# Reshaping a nanobody against a Helicobacter DUF2190 protein

A loop phenylalanine, flanked by charged residues, is the most distinctive feature of this site on the target, a DUF2190 family protein from Helicobacter. All structures and binding outcomes here are computed rather than measured.

Target: MFQDEVRATQALGVAGEPSKAIHSYYNTFAGLASDDNVKFGGFVFSSTDANAKEFEAVGANGGNILGICIKDRAFYGNGVSAAVPKGMPITICNAGNVYIETEKVAKRGQSVEVDTTTGEVTFADAAGANASGWYVVVGNATAAKGVIEISTAKL

Starting nanobody: QVQLQESGGGLVQAGGSLRLSCAASGNISGILVTGWYRQAPGKEREFVAGILRDGRLFYADSVKGRFTISRDNAKNTVYLQMNSLKPEDTAVYYCAVLQRLSRGSPDMDVYWGQGTQVTVSS

Folding the sequences together gives this model.
């Protein structure tokens, strides 16, 4: 039996890291960065190339939302680059709590909306046509730029 | 688990050639992609070349025209032929595979070899 325990946190982490306030269940799987638009803390999508394999993931011009590209300490050190070059193996989180960076105001409870063509993330009070299945847990209040915490957990 | 062993590294003068081998053993079923990666001192690991199960090839721009990836399925070995080597190609070279964990599962994982040192002197 798996128990989910949520804690409030005052400090946020680095984009693409699992939330330290949530040491509960999350799910990840591997993929291959298949364009030059993949980044840590960014959404990744299935490839729309007719010859694409199921493990291929892209950061723009994508099909289905796969999840968020996260840092895997076994792959990467403490590098500062968010960009993930084409050809790199990646870890995709499709369930759990993750930090992401945004230049938009995000408030707790908002639906995380993502445009699969551009990779652009927006926030809406109700899930719309571009709903990702992720929701804001800890927003950035009034900051134009900041790290927020998002989750696939439903309330 | 799949086990990967790199070989073929060493010291070579600029303009020279080396051929790296990545031999896969153990549980080799479900390998979808094999790739070569490199890490120079003080830098992040970077992609060099990859080959998909279906034969599709990928190369980093910095090595296109100089490096060739190939595969021998009978030996379960992937090769990296490195020609026209430059001092900036000096790094530890790693092979890695993306492998499906079980039949019918979307779960995949990445396994790395131990690396082989390539040093290109001027």
């Amino acid at each position: 039996m798996f128990q989910d325990e949520v804690r409030a946190t005052q400090a946020l982490g680095v984009a693409g890291e699992p939330s330290k306030a949530i040491h509960s269940y999350y799910n990840t799987f591997a993929g291959l960065a298949s364009d030059d638009n993949v980044k840590f803390g960014g959404f990744v999508f299935s490839s729309t190339d007719a010859n694409a394999k199921e493990f291929e993931a892209v950061g723009a011009n994508g099909g289905n939302i796969l999840g968020i590209c996260i840092k895997d300490r076994a792959f990467y050190g403490n590098g500062v680059s968010a960009a993930v070059p084409k050809g790199m193996p990646i870890t995709i989180c499709n369930a759990g709590n993750v930090y992401i960076e945004t230049e938009k105001v995000a408030k707790r409870g908002q639906s995380v909306e993502v445009d699969t063509t551009t990779g652009e993330v927006t926030f809406a009070d109700a899930a719309g046509a571009n709903a990702s299945g992720w929701y804001v847990v800890v927003g950035n209040a009034t900051a134009a730029k900041g790290v927020i915490e998002i989750s696939t957990a439903k309330l | 688990q799949v086990q990967l062993q790199e070989s073929g590294g060493g010291l070579v003068q600029a303009g020279g050639s080396l051929r790296l081998s990545c031999a896969a053993s153990g549980n080799i079923s479900g390998i979808l992609v094999t790739g070569w990666y490199r890490q120079a001192p003080g830098k992040e690991r970077e992609f060099v070349a990859g080959i998909l199960r279906d034969g599709r090839l990928f190369y980093a721009d910095s090595v296109k025209g100089r490096f060739t990836i190939s595969r021998d399925n009978a030996k379960n070995t992937v090769y990296l032929q490195m020609n026209s080597l430059k001092p900036e190609d000096t790094a530890v070279y790693y092979c890695a595979v993306l492998q499906r964990l079980s039949r019918g599962s979307p779960d995949m994982d990445v396994y790395w070899g131990q690396g082989t040192q390539v040093t290109v002197s001027s």

Numbering is sequential along each chain, not an antibody scheme. Each trial alters the working design, the best binder so far.

## Trial 1: R56E and F58L

In CDR2, Arg56 hydrogen-bonds to target Asn51's backbone and pairs with target Glu56, while Phe58 grazes target Leu32. What do glutamate and leucine do?

Prediction: The pair ranks higher and is kept. Binder Glu56 forms a salt bridge with target Lys53, plausibly compensating for arginine's lost bonds. Leu58 makes no steady contact.

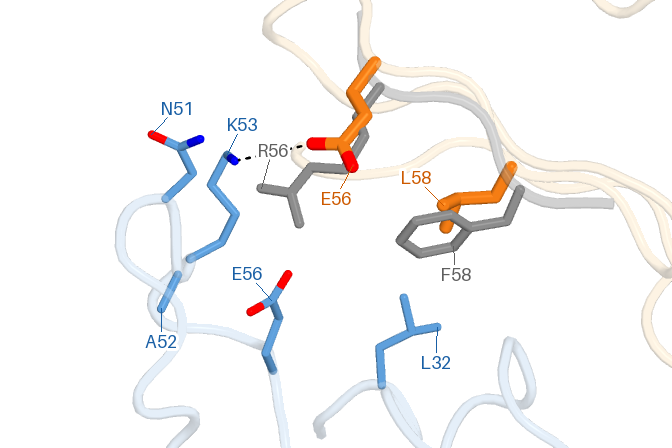
R56E and F58L near target Leu32, Lys53 and Glu56, with old side chains gray, new ones orange and target residues blue. Each close-up shows one of several predicted models, with close polar atoms joined by dashes; the text goes by what most predictions agree on, which may be fewer bonds.

## Trial 2: L52M and L98Q

Leu52 in CDR2 rests on target Lys53 and Phe55, and Leu98 in CDR3 on Phe55. How do methionine and glutamine compare?

Prediction: They come out far behind, with no reliable pose. Polar glutamine may suit the aromatic ring poorly, though methionine could contribute.

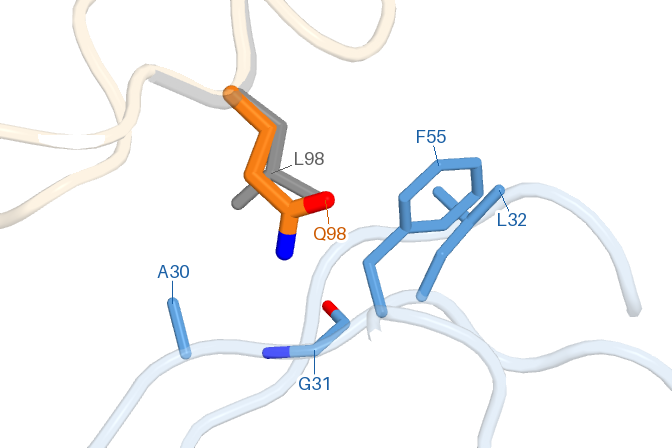
L98Q, laid onto the earlier pose, near target Ala30 and Phe55.

## Trial 3: L58F and L98D

What if Leu58, without a steady partner, reverts to phenylalanine while Leu98, on target Phe55, becomes aspartate?

Prediction: The effect is strongly negative, and the binder's placement becomes uncertain. Burying a charge against a hydrophobic surface is the likely cost.

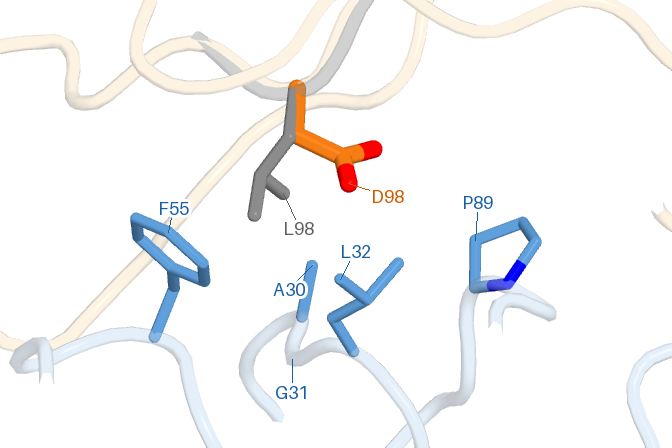
L98D, laid onto the earlier pose, near target Phe55 and Pro89.

## Trial 4: V33L and L98R

Val33 in CDR1 and Leu98 both touch target Phe55. What happens with leucine and arginine?

Prediction: This variant ranks far lower. No dependable pose emerges, perhaps because arginine brings charge and length to a nonpolar patch.

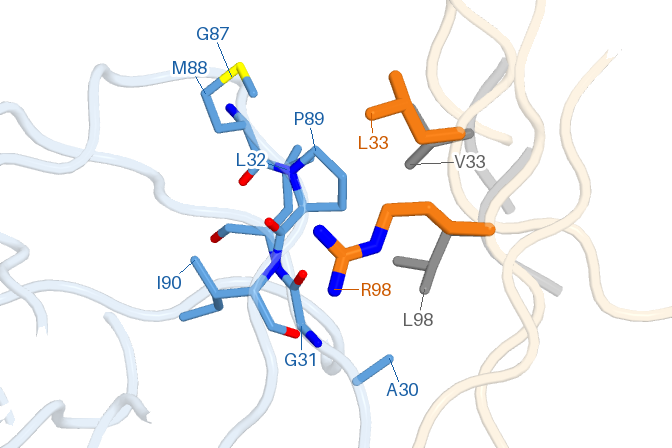
L98R and V33L, laid onto the earlier pose, near target Leu32 and Pro89.

## Trial 5: V110L

Val110 in CDR3 lies against target Pro89. How does the longer leucine fare?

Prediction: The substitution is computed to be unfavorable. Leucine still meets Pro89, so the contacts leave the decline unexplained.

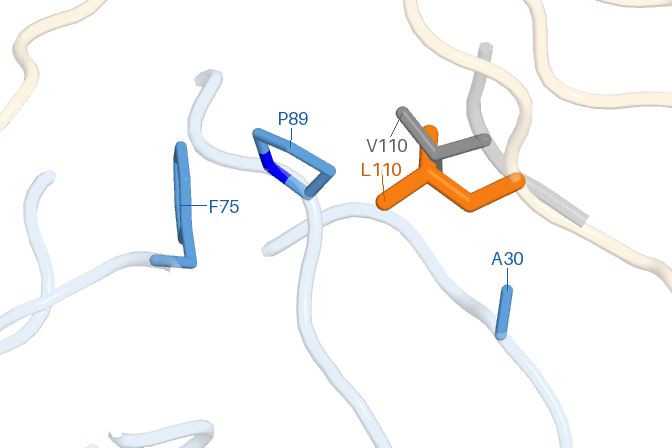
V110L beside target Ala30, Phe75 and Pro89.

## Trial 6: L52I

Leu52 contacts target Lys53 and Phe55. Does switching to its isomer matter?

Prediction: The ranking is essentially unchanged, and leucine stays. Isoleucine loses Lys53 but keeps Phe55, suggesting that either shape can cover the ring.

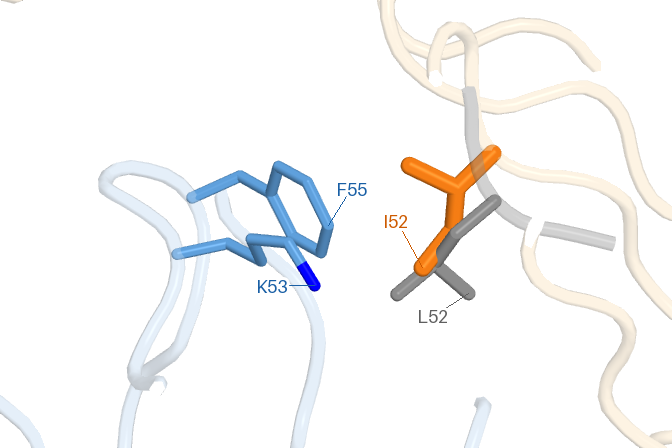
L52I beside target Lys53 and Phe55.

## Trial 7: V33W and E56R

Val33 touches target Phe55, and binder Glu56 pairs with target Lys53. What follows from introducing tryptophan and restoring arginine?

Prediction: The pair comes out ahead and joins the working design. Trp33 packs against target Leu32, Arg56 regains target Glu56, and Leu58 reaches target Lys86. Broader packing may help, but neither substitution is tested alone.

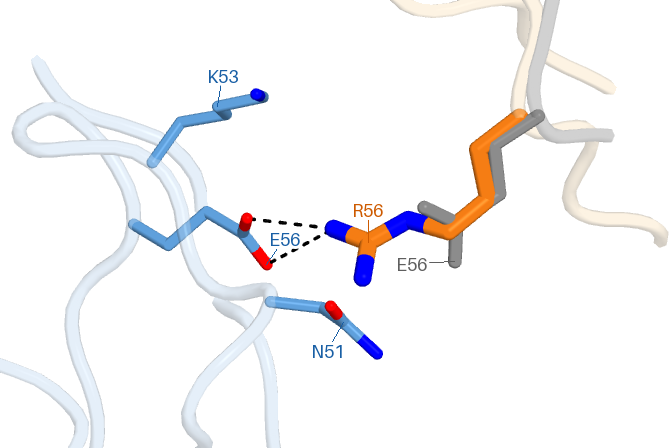
E56R near target Asn51, Lys53 and Glu56.

## Trial 8: L98T and D107E

Leu98 now touches target Ala30 and Phe55, while Asp107 in CDR3 has no steady partner. What about threonine and glutamate?

Prediction: They rank far lower, without a trustworthy pose. Threonine may be too short and polar to replace leucine.

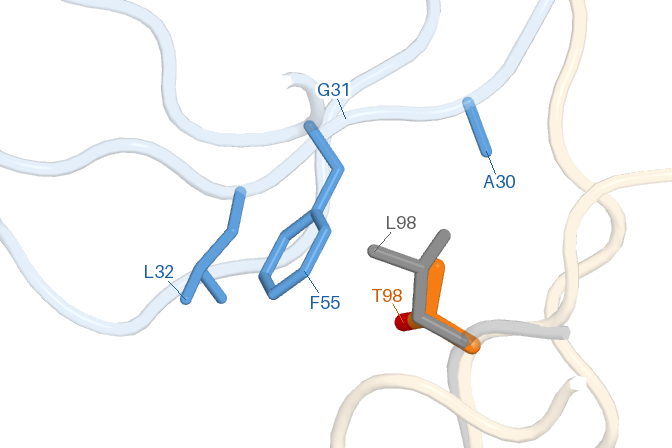
L98T, laid onto the earlier pose, near target Ala30 and Phe55.

## Trial 9: R56K

Arg56 forms a salt bridge with target Glu56. How does lysine, also positive, compare?

Prediction: Lysine is computed to be highly unfavorable. It holds no steady contact, and Leu58 loses target Lys86. The bridge probably needs arginine's reach and geometry.

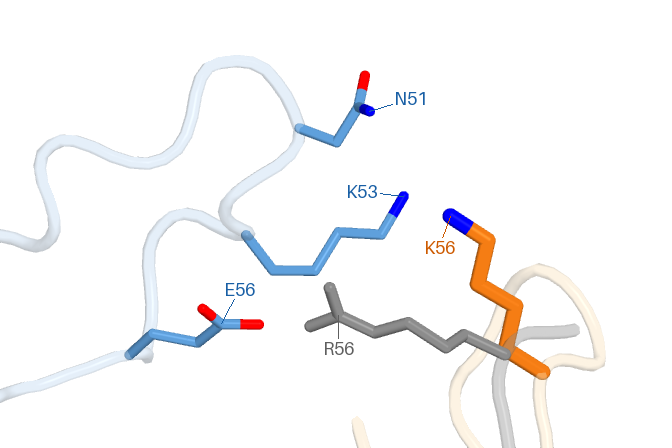
R56K near target Asn51, Lys53 and Glu56.

## Trial 10: L32F and D109L

Binder Leu32 in CDR1 leans on target Phe55, and Asp109 in CDR3 brushes target Ala30. What do phenylalanine and leucine bring?

Prediction: The effect is sharply negative. Both keep those contacts, but Leu58 loses target Lys86 and Leu98 loses target Ala30, suggesting a disturbed fit elsewhere.

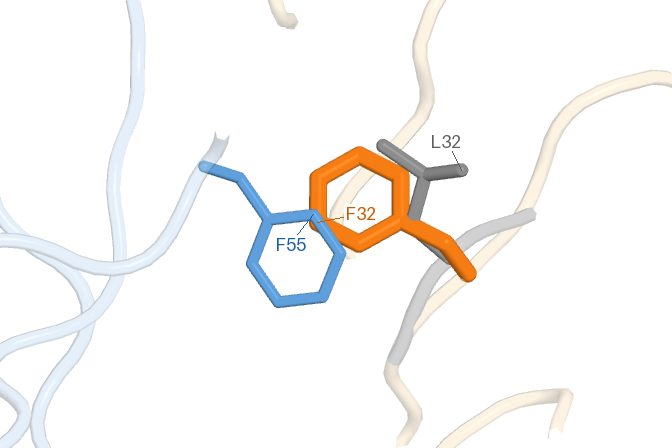
L32F beside target Phe55.

## Trial 11: L52R

Leu52 now touches only target Phe55. What does arginine do there?

Prediction: It ranks higher and is carried forward. Arg52 packs against target Lys53 and Phe55, hydrogen-bonds to target Asn51's backbone, and takes over target Glu56 from binder Arg56. Binder Trp33 also gains Phe55. These additions apparently outweigh the like charge of nearby Lys53.

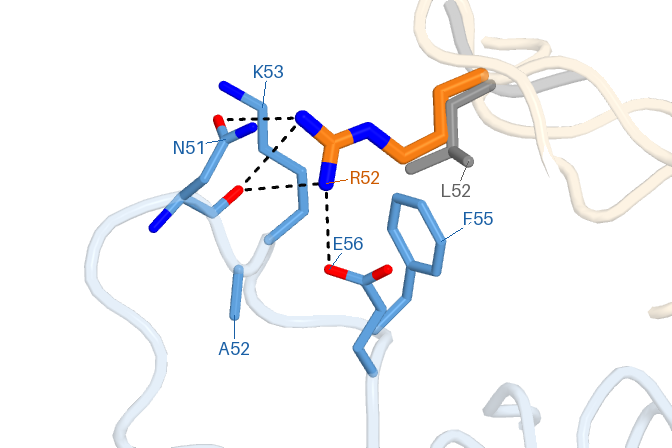
L52R among target Asn51, Lys53, Phe55 and Glu56.

## Trial 12: L98W and D107T

Leu98 sits on target Ala30 and Phe55, while Asp107 skims target Phe29. How do tryptophan and threonine fare?

Prediction: They come out far behind. The pose shifts, with Trp98 on target Phe55, Phe75 and Pro89, and Thr107 on target Asp72. CDR2 regains Arg56's bridge but loses bonds to target Asn51 and Lys53, possibly displaced by tryptophan's bulk.

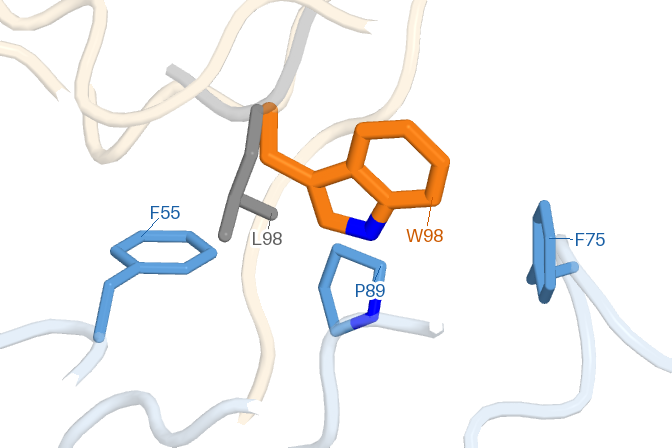
L98W near target Phe55, Phe75 and Pro89, with the old binder laid onto the new pose.

## Trial 13: L98F and R100I

Leu98 meets target Ala30 and Phe55, and Arg100 in CDR3 pairs with target Glu54. What if they become phenylalanine and isoleucine?

Prediction: The combination is computed to be strongly unfavorable. Phe98 touches target Gly31, Leu32, Phe55 and Pro89, but Ile100 finds no steady partner. The lost salt bridge may outweigh the wider packing.

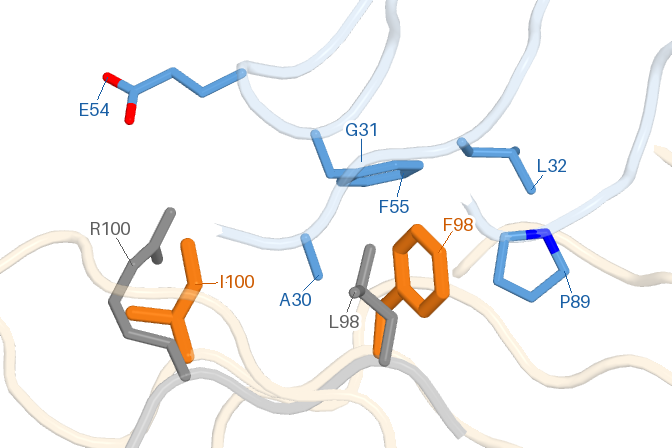
L98F and R100I near target Glu54, Phe55 and Pro89.

## Trial 14: M108A

Met108 in CDR3 contacts target Ala30 and Phe55, and its backbone hydrogen-bonds to Ala30's. What does trimming it to alanine do?

Prediction: The designs rank about level, and methionine stays. Alanine keeps only the backbone bond, so the side-chain packing seems dispensable.

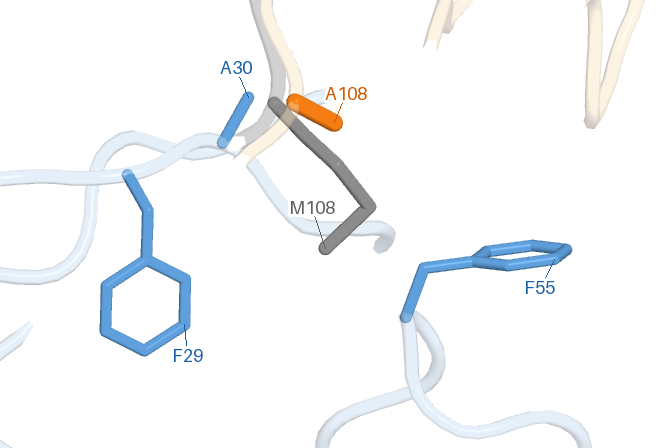
M108A beside target Phe29, Ala30 and Phe55.

## Trial 15: D54A and L98F

Asp54 in CDR2 pairs with target Lys53, and Leu98 touches target Ala30 and Phe55. How do alanine and phenylalanine compare?

Prediction: They rank far lower. Phe98 packs more widely, but Ala54 has no steady contact, and Arg52 leaves target Lys53 and Phe55. Aspartate may have helped that arginine sit beside the lysine.

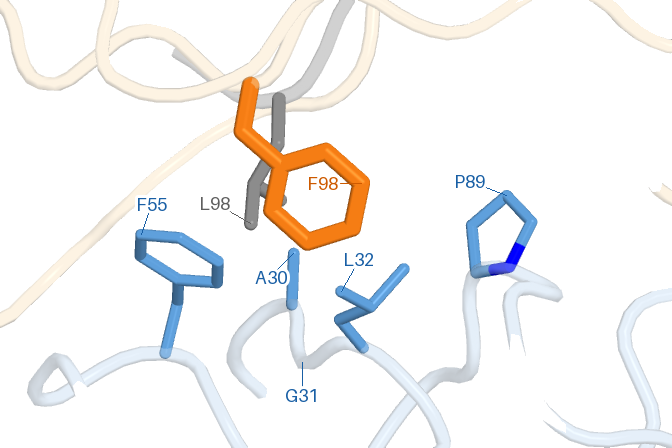
L98F among target Ala30, Leu32, Phe55 and Pro89.

## Trial 16: R100E and D107N

Arg100 bridges to target Glu54, and Asp107 lightly touches target Phe29. What happens with glutamate and asparagine?

Prediction: The effect is negative. Asn107 still grazes Phe29, while Glu100 loses contact, probably repelled by target Glu54.

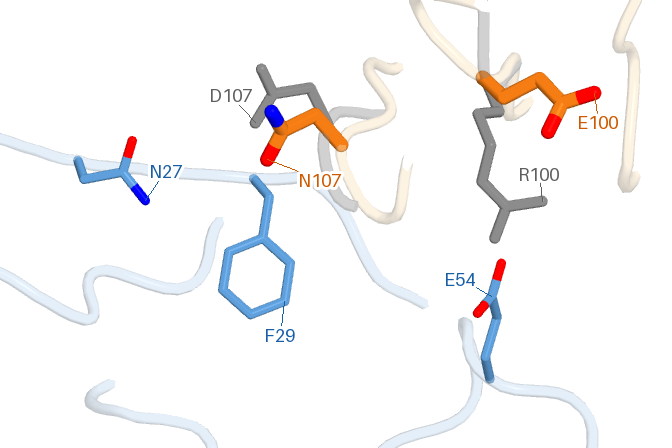
R100E and D107N near target Asn27, Phe29 and Glu54.

## The resulting design

The overall best comes from trial 11 and ranks far above the start in the prediction. It carries V33W, L52R and F58L, with Arg56 restored.

Final nanobody: QVQLQESGGGLVQAGGSLRLSCAASGNISGILWTGWYRQAPGKEREFVAGIRRDGRLLYADSVKGRFTISRDNAKNTVYLQMNSLKPEDTAVYYCAVLQRLSRGSPDMDVYWGQGTQVTVSS

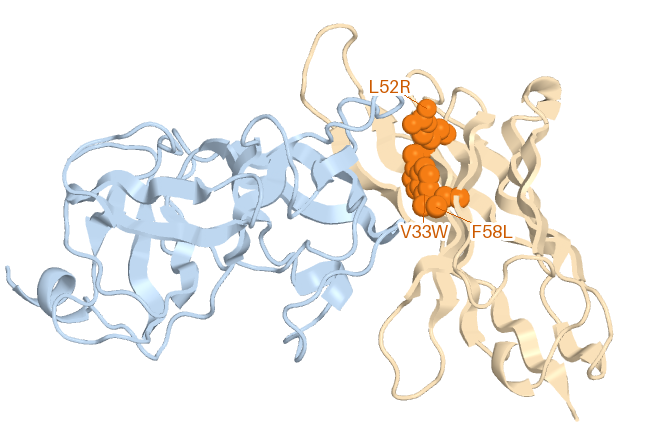
The final complex, target pale blue and binder pale orange, with side chains that differ from the start as orange spheres.

## What does this target want from a binder?

The predictions favor hydrophobic cover around target Phe55, supplied by binder Leu32, Trp33 and Leu98. Leucine looks safest at 98: every polar, charged or aromatic replacement falls far behind, though always alongside another substitution. Valine is preferred to leucine at 110, while position 108 seems to contribute mainly its backbone. Framework Tyr37, Phe47 and Trp112, never varied, cover target Gly87 to Pro89 and Phe75.

Along the target's charged loop, the predictions favor complementary partners: binder Arg52 for Glu56, binder Asp54 for Lys53 and binder Arg100 for Glu54. They argue against lysine at binder position 56, combining L32F with D109L, and trading salt bridges for hydrophobic bulk.